The starting design was an 82-residue minibinder modelled against a bacterial toxin of the BrnT family. All structures and changes in binding described here were computed, and none was measured in the lab.

Target sequence: MIDLSAIIGFDWDEGNSRKNSKHGVSTAESEQVFFNAPLLLLADVKHSQQEPRFHALGRTHQDRLLHITFTLRQQNTHIRVISARDMHKKERSIYEQAS

Starting design: MRSVEEIIDELRRIGEVTREVTEDSDEITVRAEGKSASLKERGGRVRLVIIIGPDEDEDSDEEIKRFVRRTKELFEEWRRRR

The two are predicted to dock like this:
Amino acid sequence: MIDLSAIIGFDWDEGNSRKNSKHGVSTAESEQVFFNAPLLLLADVKHSQQEPRFHALGRTHQDRLLHITFTLRQQNTHIRVISARDMHKKERSIYEQAS
Amino acid sequence: MRSVEEIIDELRRIGEVTREVTEDSDEITVRAEGKSASLKERGGRVRLVIIIGPDEDEDSDEEIKRFVRRTKELFEEWRRRR
Repeated sequence: MIDLSAIIGFDWDEGNSRKNSKHGVSTAESEQVFFNAPLLLLADVKHSQQEPRFHALGRTHQDRLLHITFTLRQQNTHIRVISARDMHKKERSIYEQAS
Repeated sequence: MRSVEEIIDELRRIGEVTREVTEDSDEITVRAEGKSASLKERGGRVRLVIIIGPDEDEDSDEEIKRFVRRTKELFEEWRRRR
């Protein structure tokens, strides 16, 4: 079970910042998802042999609905966003059950 | 109108329920097979986190929606009544 209580920061560099902006999602918007309610987390352990991947469905401060793919770094204290995009229709349908 | 005890009983039909109370926070969690949900209130802020494990059957989209909807409804009722 993923535990976000140990998170103290985010792991950004030029690579993932540039990838994030490809979908018109700012680093601030990506970070906001993890601080707003509700937050839905899905583990993707089946597809990760070296580094586990997780998916988050959440909202920004402006109520933009995002899907975030992320991993954990620095002994699970930092979130590294791998990609961020708007939710697809099926994802929104699930997320709206919590809204 | 359901009592807090009745709400907890409904949550127990979904899974194992735990509650952690500290001086400035109150958190309730339900854990079912491969899924969990928790609501934590601290200093007037509410955080709802729902976790779906990696090995849930893809055929269970409706199960996931039901879990999300039901736990959210019971947690909101619990929050109003406690």

The binder laid its fourth strand alongside a target strand, with L48, I50 and I52 making backbone hydrogen bonds to target L39, L41 and A43. Their side chains rested on target P38, L40 and L42, respectively. Binder I51 met target I2 and L41, and P54, in the following loop, lay against target A43 and V45.

The binder's second helix covered the end of the target chain. Binder D61 formed a salt bridge with target K90, while K65 hydrogen-bonded to target S93 and lay along I94 and Q97. Farther on, binder V68, R69 and K72 reached the target's last three residues, Q97, A98 and S99. This design was the first lead, and each variant was made from the lead of the moment.

## Variant 1: positions 52 and 69

The swaps were I to M at position 52, which rested on target L42, and R to L at position 69, which hydrogen-bonded to target Q97. With both in place, the binder was predicted to underperform the starting design by a wide margin, and they were dropped. No reliable pose emerged. Trading a branched, strand-favoring residue for flexible methionine may have loosened the pairing, and leucine cannot make arginine's side-chain hydrogen bond.

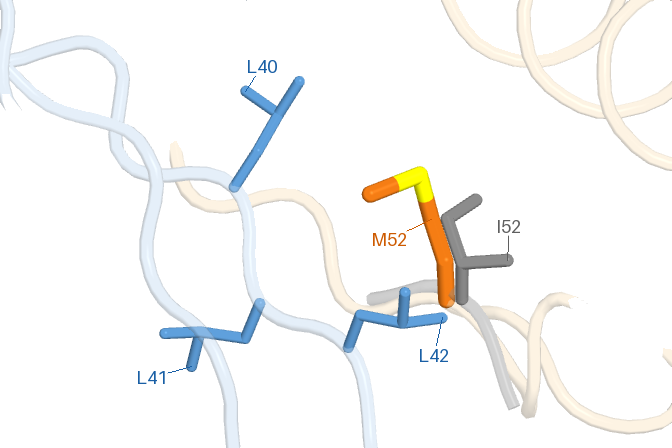
I to M at position 52 beside target L40, L41 and L42, with the old side chain gray, the new one orange and target residues blue. The close-ups each come from a single predicted structure, whose polar contacts are dashed; the description keeps to bonds found in a majority of the models.

## Variant 2: position 56

E to R at position 56 changed a loop residue that had no lasting contact with the target. Predicted binding went up, and this variant became the current lead. The arginine found no stable partner either, so direct contacts do not explain the gain from reversing the charge.

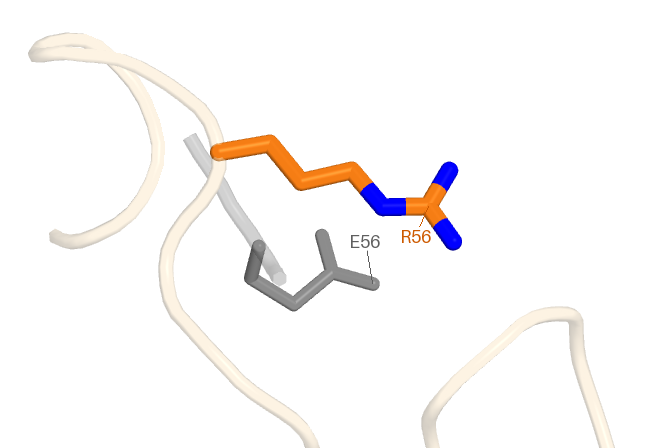
E to R at position 56, with no target residue near enough to draw.

## Variant 3: positions 51 and 52

I to L at position 51 came with I to W at position 52. In the lead, the first isoleucine touched target M1, I2 and L41, and the second covered L42. Modelled target engagement was reduced, so the lead stood. Binder L51 sat on target L41 and L42, while W52 kept the backbone bonds and spread over target L40 to L42. Losing the target's first two residues, or two strand-favoring isoleucines, may have outweighed the ring's wider reach.

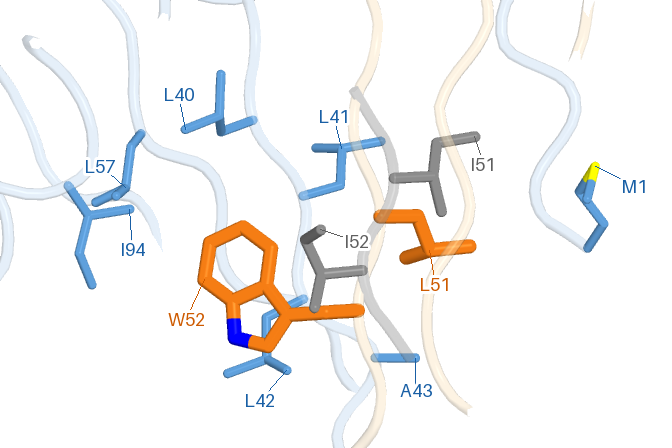
I to L at position 51 and I to W at position 52, amid target residues including M1, L40, L41 and L42.

## Variant 4: positions 47 and 50

R to K at position 47 replaced a residue that grazed target F34, A37 and L39, and I to R at position 50 replaced one seated on target L40. The computed effect was strongly unfavorable for binding, and neither swap was kept. The binder could not be placed with confidence. A charge forced against a leucine in the middle of the paired strand is the likelier cause, though it was not tested alone.

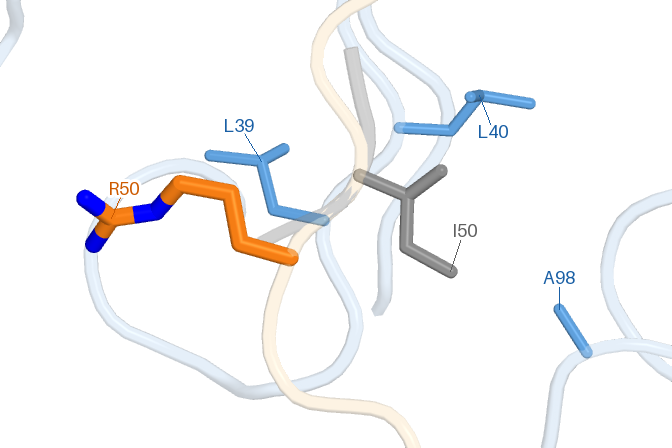
I to R at position 50, with target L39, L40 and A98.

## Variant 5: position 72

K to R at position 72 altered a helix residue that leaned on target A98. With arginine there, the binder was predicted to roughly match the current lead, which was retained. R72 hydrogen-bonded to the backbone of target Q97 and touched A98 and S99. These extra contacts at the tip of the chain apparently added little to what lysine supplied.

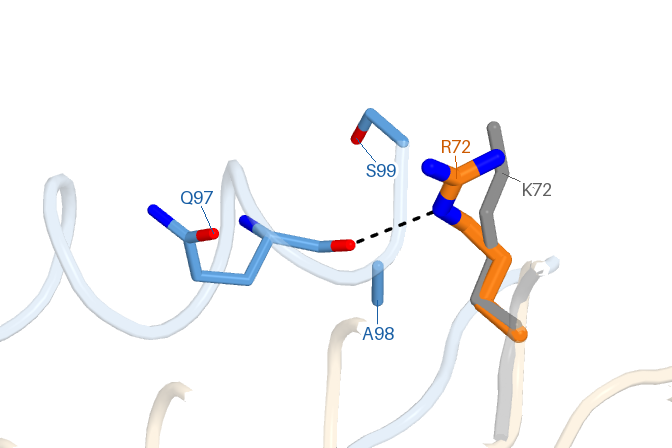
K to R at position 72, with target Q97, A98 and S99.

## Variant 6: positions 59 and 66

D to Y at position 59, in the loop, was paired with R to E at position 66, in the second helix. Neither old residue held a contact with the target. Predicted binding rose, and both swaps were carried forward.

The new side chains also stayed off the target, but the interface shifted. Binder V49, R56 and D61 gained contacts with target L4, L42 and I94, respectively, while binder P54 eased off target A43 and binder R69 lost its bond to target Q97. The benefit may have come from this reseating, and neither swap can be credited alone.

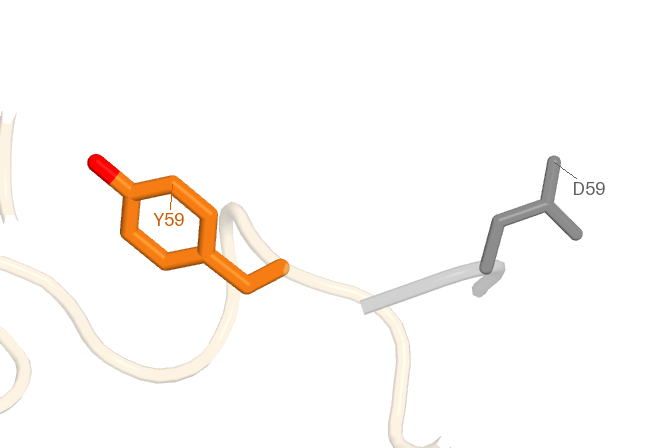
D to Y at position 59, with the old binder laid onto the new pose and no target residue close enough to show.

## Variant 7: positions 48 and 51

The swaps were L to W at position 48, over target P38, and I to V at position 51, against target M1, I2 and L41. Modelled engagement was comparable to that of the current lead, which stayed. W48 kept leucine's contacts and added target A98, and V51 kept all three partners. Elsewhere, binder R47 lost a hydrogen bond to the backbone of target F34. Both sites seemed to accept these hydrophobic alternatives, with small gains and losses perhaps cancelling.

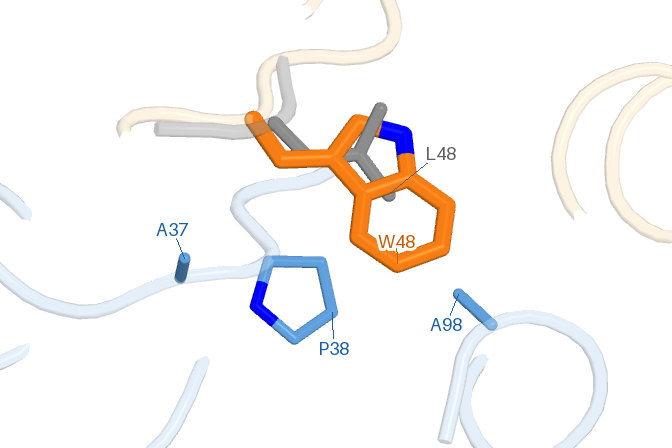
L to W at position 48, with target A37, P38 and A98.

## Variant 8: positions 49 and 55

V to R at position 49 replaced the residue on target L4. D to M at position 55 replaced one that touched target K46 and hydrogen-bonded to its backbone. The predicted effect was very unfavorable, and the pair was discarded. R49 only skimmed target L4, L39 and L41, and M55 had no lasting contact. Arginine probably suited the leucine patch poorly, while methionine could not stand in for aspartate's polar bond.

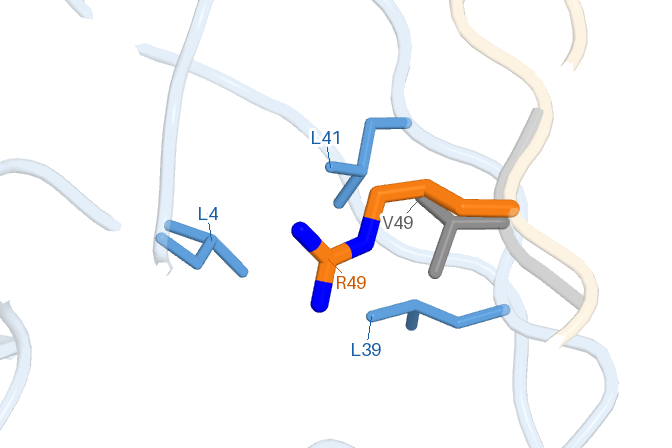
V to R at position 49, with target L4, L39 and L41.

## Variant 9: position 3

S to T at position 3 added a methyl group to a loop residue outside the interface. With threonine in place, the binder was expected to perform about as well as the current lead, and the swap was not adopted. T3 also stayed clear of the target, which likely explains the indifference.

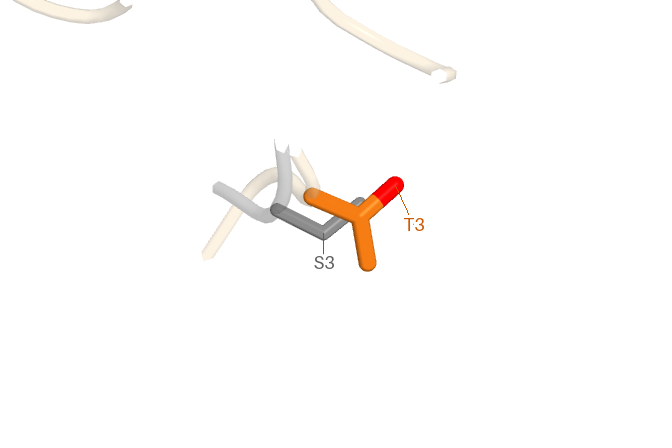
S to T at position 3, with no target residue within drawing range.

## Variant 10: positions 47, 52 and 72

This variant combined R to I at position 47, I to M at position 52 and K to R at position 72. The old side chains had engaged the target at the F34 backbone, at L42, and at A98 and S99, respectively. Predicted binding fell sharply, leaving the lead unchanged. M52 and R72 preserved their sites' contacts, but I47 lost the hydrogen bond and merely brushed target A37. Since R72 had been neutral in an earlier lead, suspicion falls on the two strand swaps.

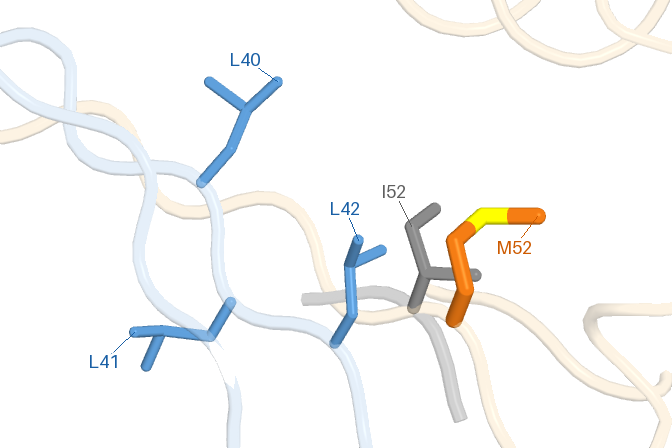
I to M at position 52, with target L40, L41 and L42.

## Variant 11: positions 49, 54 and 65

V to I at position 49 changed the contact with target L4, and P to K at position 54 changed a residue skimming target A43 to V45. K to T at position 65 shortened the side chain spanning target S93, I94 and Q97. Computed engagement was greatly reduced, and none was kept. I49 moved to target L41 and K54 gained a backbone bond to target A43, but T65 reached only target Q97. Threonine's short reach is one plausible cause, and losing proline's rigidity is another.

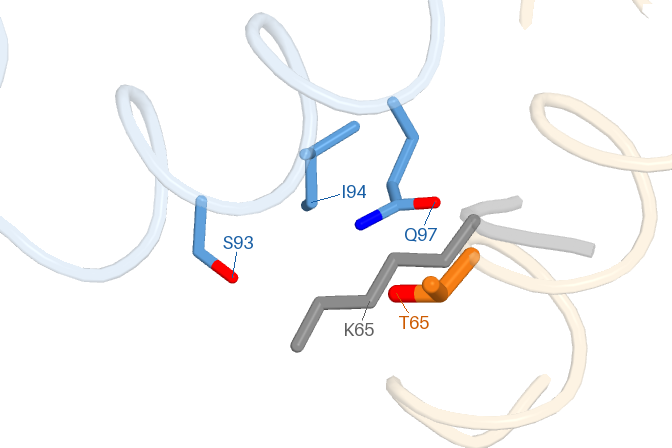
K to T at position 65, with target S93, I94 and Q97.

## Variant 12: positions 56 and 65

R to P at position 56 replaced a residue that now lay on target L42 and shared a backbone bond with A43. K to R at position 65 replaced the partner of target S93. The modelled effect was highly unfavorable for binding, so the lead held. P56 touched target L42 and A43 without the bond, as might be expected of a residue lacking an amide hydrogen. R65 kept target I94 and Q97 but lost S93, suggesting that positive charge alone did not reproduce lysine's fit.

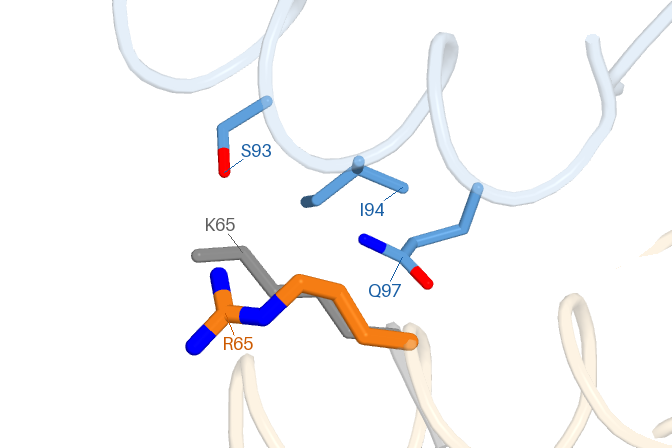
K to R at position 65, with target S93, I94 and Q97.

## Variant 13: positions 40 and 61

K to E at position 40 changed a third-strand residue with no regular target contact. D to P at position 61 changed the aspartate that paired with target K90 and touched I94. Carrying both, the binder was predicted to fall far short of the current lead and was set aside. Neither new residue engaged the target, and binder R56 came off target L42. The proline was the likelier cause, since it removed a salt bridge and can distort a helix.

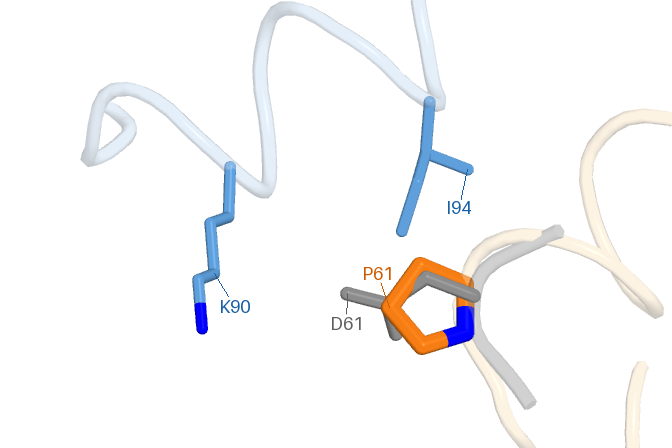
D to P at position 61, with target K90 and I94.

## Variant 14: positions 47, 50 and 65

The swaps were R to L at position 47, I to Y at position 50 and K to S at position 65. The old side chains had met the target at the F34 backbone, at L40, and along S93, I94 and Q97. Predicted binding went down, and the lead remained. Y50 preserved the strand pairing and touched target L40 and A98, whereas L47 and S65 made only glancing contacts. The two lost hydrogen bonds may have outweighed anything tyrosine added.

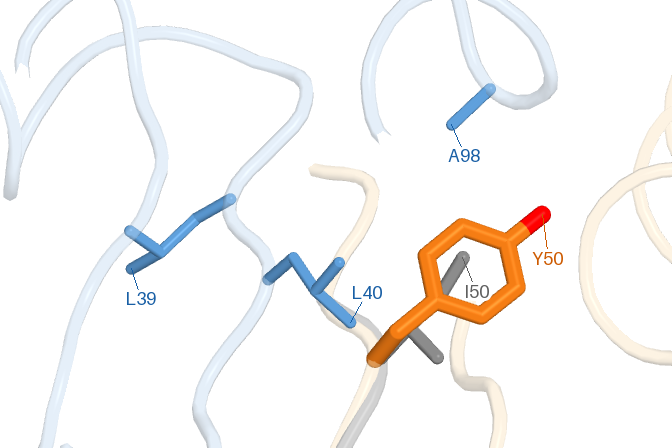
I to Y at position 50, with target L39, L40 and A98.

## Variant 15: position 61

D to P at position 61 was next made alone, again replacing the partner of target K90 and I94. Modelled engagement was far below that of the current lead, and the swap was rejected. P61 held no target contact, and binder R47 lost its bond to target F34. This swap was thus enough to account for variant 13, although the missing salt bridge cannot be separated from proline's effect on the backbone.

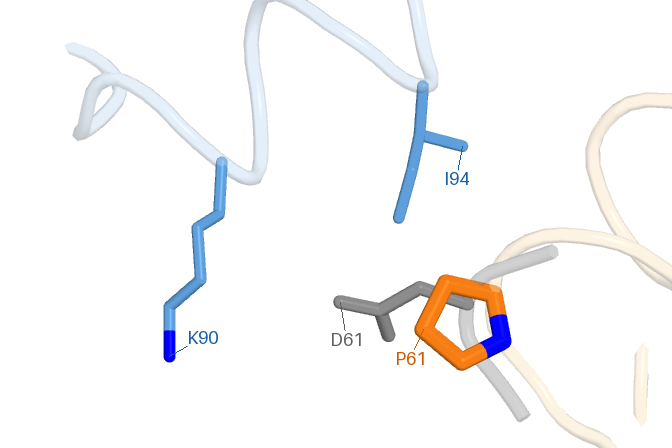
The single swap of D to P at position 61, beside target K90 and I94.

## Variant 16: positions 51, 54 and 55

I to V at position 51 joined P to F at position 54 and D to W at position 55. The isoleucine had touched target M1, I2 and L41, the proline had grazed A43 to V45, and the aspartate had bonded to the K46 backbone. The computed effect was unfavorable, and all three were dropped. V51 kept its partners and F54 gained a backbone bond to target A43, but W55 lost target K46. Binder R56 also left target L42, so the two rings may have displaced the loop.

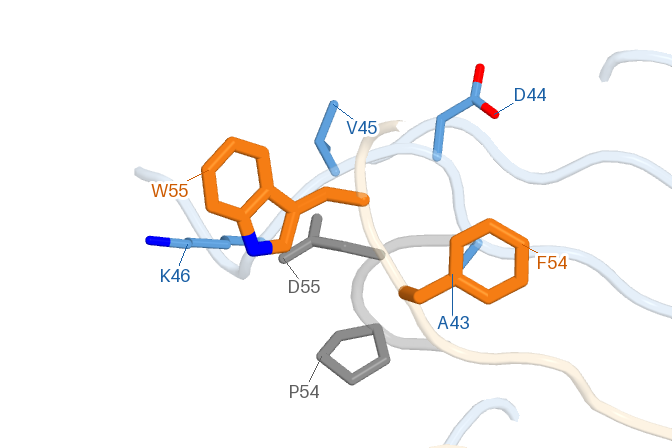
P to F at position 54 and D to W at position 55, with target A43, D44, V45 and K46.

## Variant 17: positions 20, 33 and 72

E to R at position 20 and E to D at position 33 changed residues outside the interface. K to H at position 72 changed one that rested on target A98 and bonded to the S99 backbone. With all three in place, the binder was predicted to outperform the current lead, and it took over. H72 bonded to the backbone of target A98 and touched both A98 and S99, while R20 and D33 made no lasting contact. The compact ring may suit the chain end, but the other swaps, including a charge reversal, could have contributed.

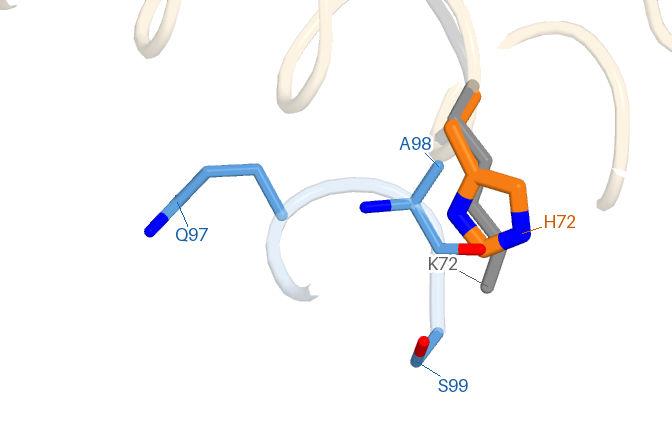
K to H at position 72, with target Q97, A98 and S99.

## Variant 18: positions 50, 54 and 65

I to V at position 50 trimmed the residue on target L40, and P to S at position 54 replaced one loosely touching target M1 and A43 to V45. K to S at position 65 replaced the lysine along target S93, I94 and Q97. Predicted binding dropped steeply, and the lead stood. V50 kept its contacts and S54 grazed target V45, while S65 lost target S93 and scarcely reached the other two. This again suggests a need for lysine's reach, though position 65 was never changed alone.

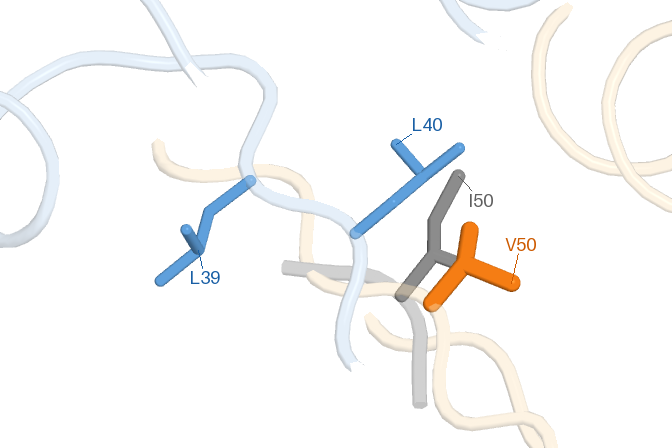
I to V at position 50, with target L39 and L40.

## The final design and what the target favors

The best design was variant 17, predicted to bind far better than the start and with a confidently modelled interface. It carried E to R at positions 20 and 56, E to D at position 33, D to Y at position 59, R to E at position 66 and K to H at position 72.

Final design: MRSVEEIIDELRRIGEVTRRVTEDSDEITVRADGKSASLKERGGRVRLVIIIGPDRDEYSDEEIKEFVRRTHELFEEWRRRR

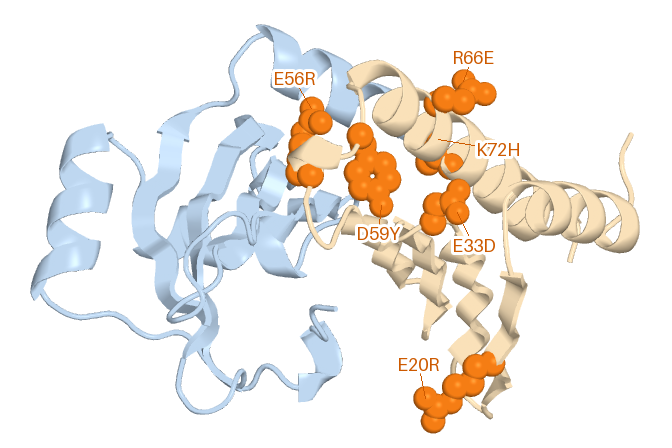
The final complex, with the target pale blue, the binder pale orange and side chains that differ from the start as orange spheres.

The predictions favored a binder strand paired with target L39 to A43 and hydrophobic from positions 48 to 52. Tryptophan at 48 and valine at 51 were tolerated together, while isoleucine remained the best-supported choice at 50 and 52. Arginine flanked this stretch at 47, bonding to the target F34 backbone, and at 56, lying on target L42. In the final loop, binder D57 formed a salt bridge with target K46, though binder D55 sat near the like charge of target D44.

Along the helix, the predictions favored aspartate at 61 for target K90, lysine at 65 for target S93, I94 and Q97, and a residue at 72 able to hydrogen-bond to the target's terminal backbone. Valine at 68, never varied, supplied a nonpolar contact with target L40, Q97 and A98.

The clearest change to avoid was proline at 61. On the evidence of combined swaps, the predictions also disfavored arginine at 49 or 50, proline at 56, large hydrophobic residues at 55, and replacing binder R47, I52, P54 or K65.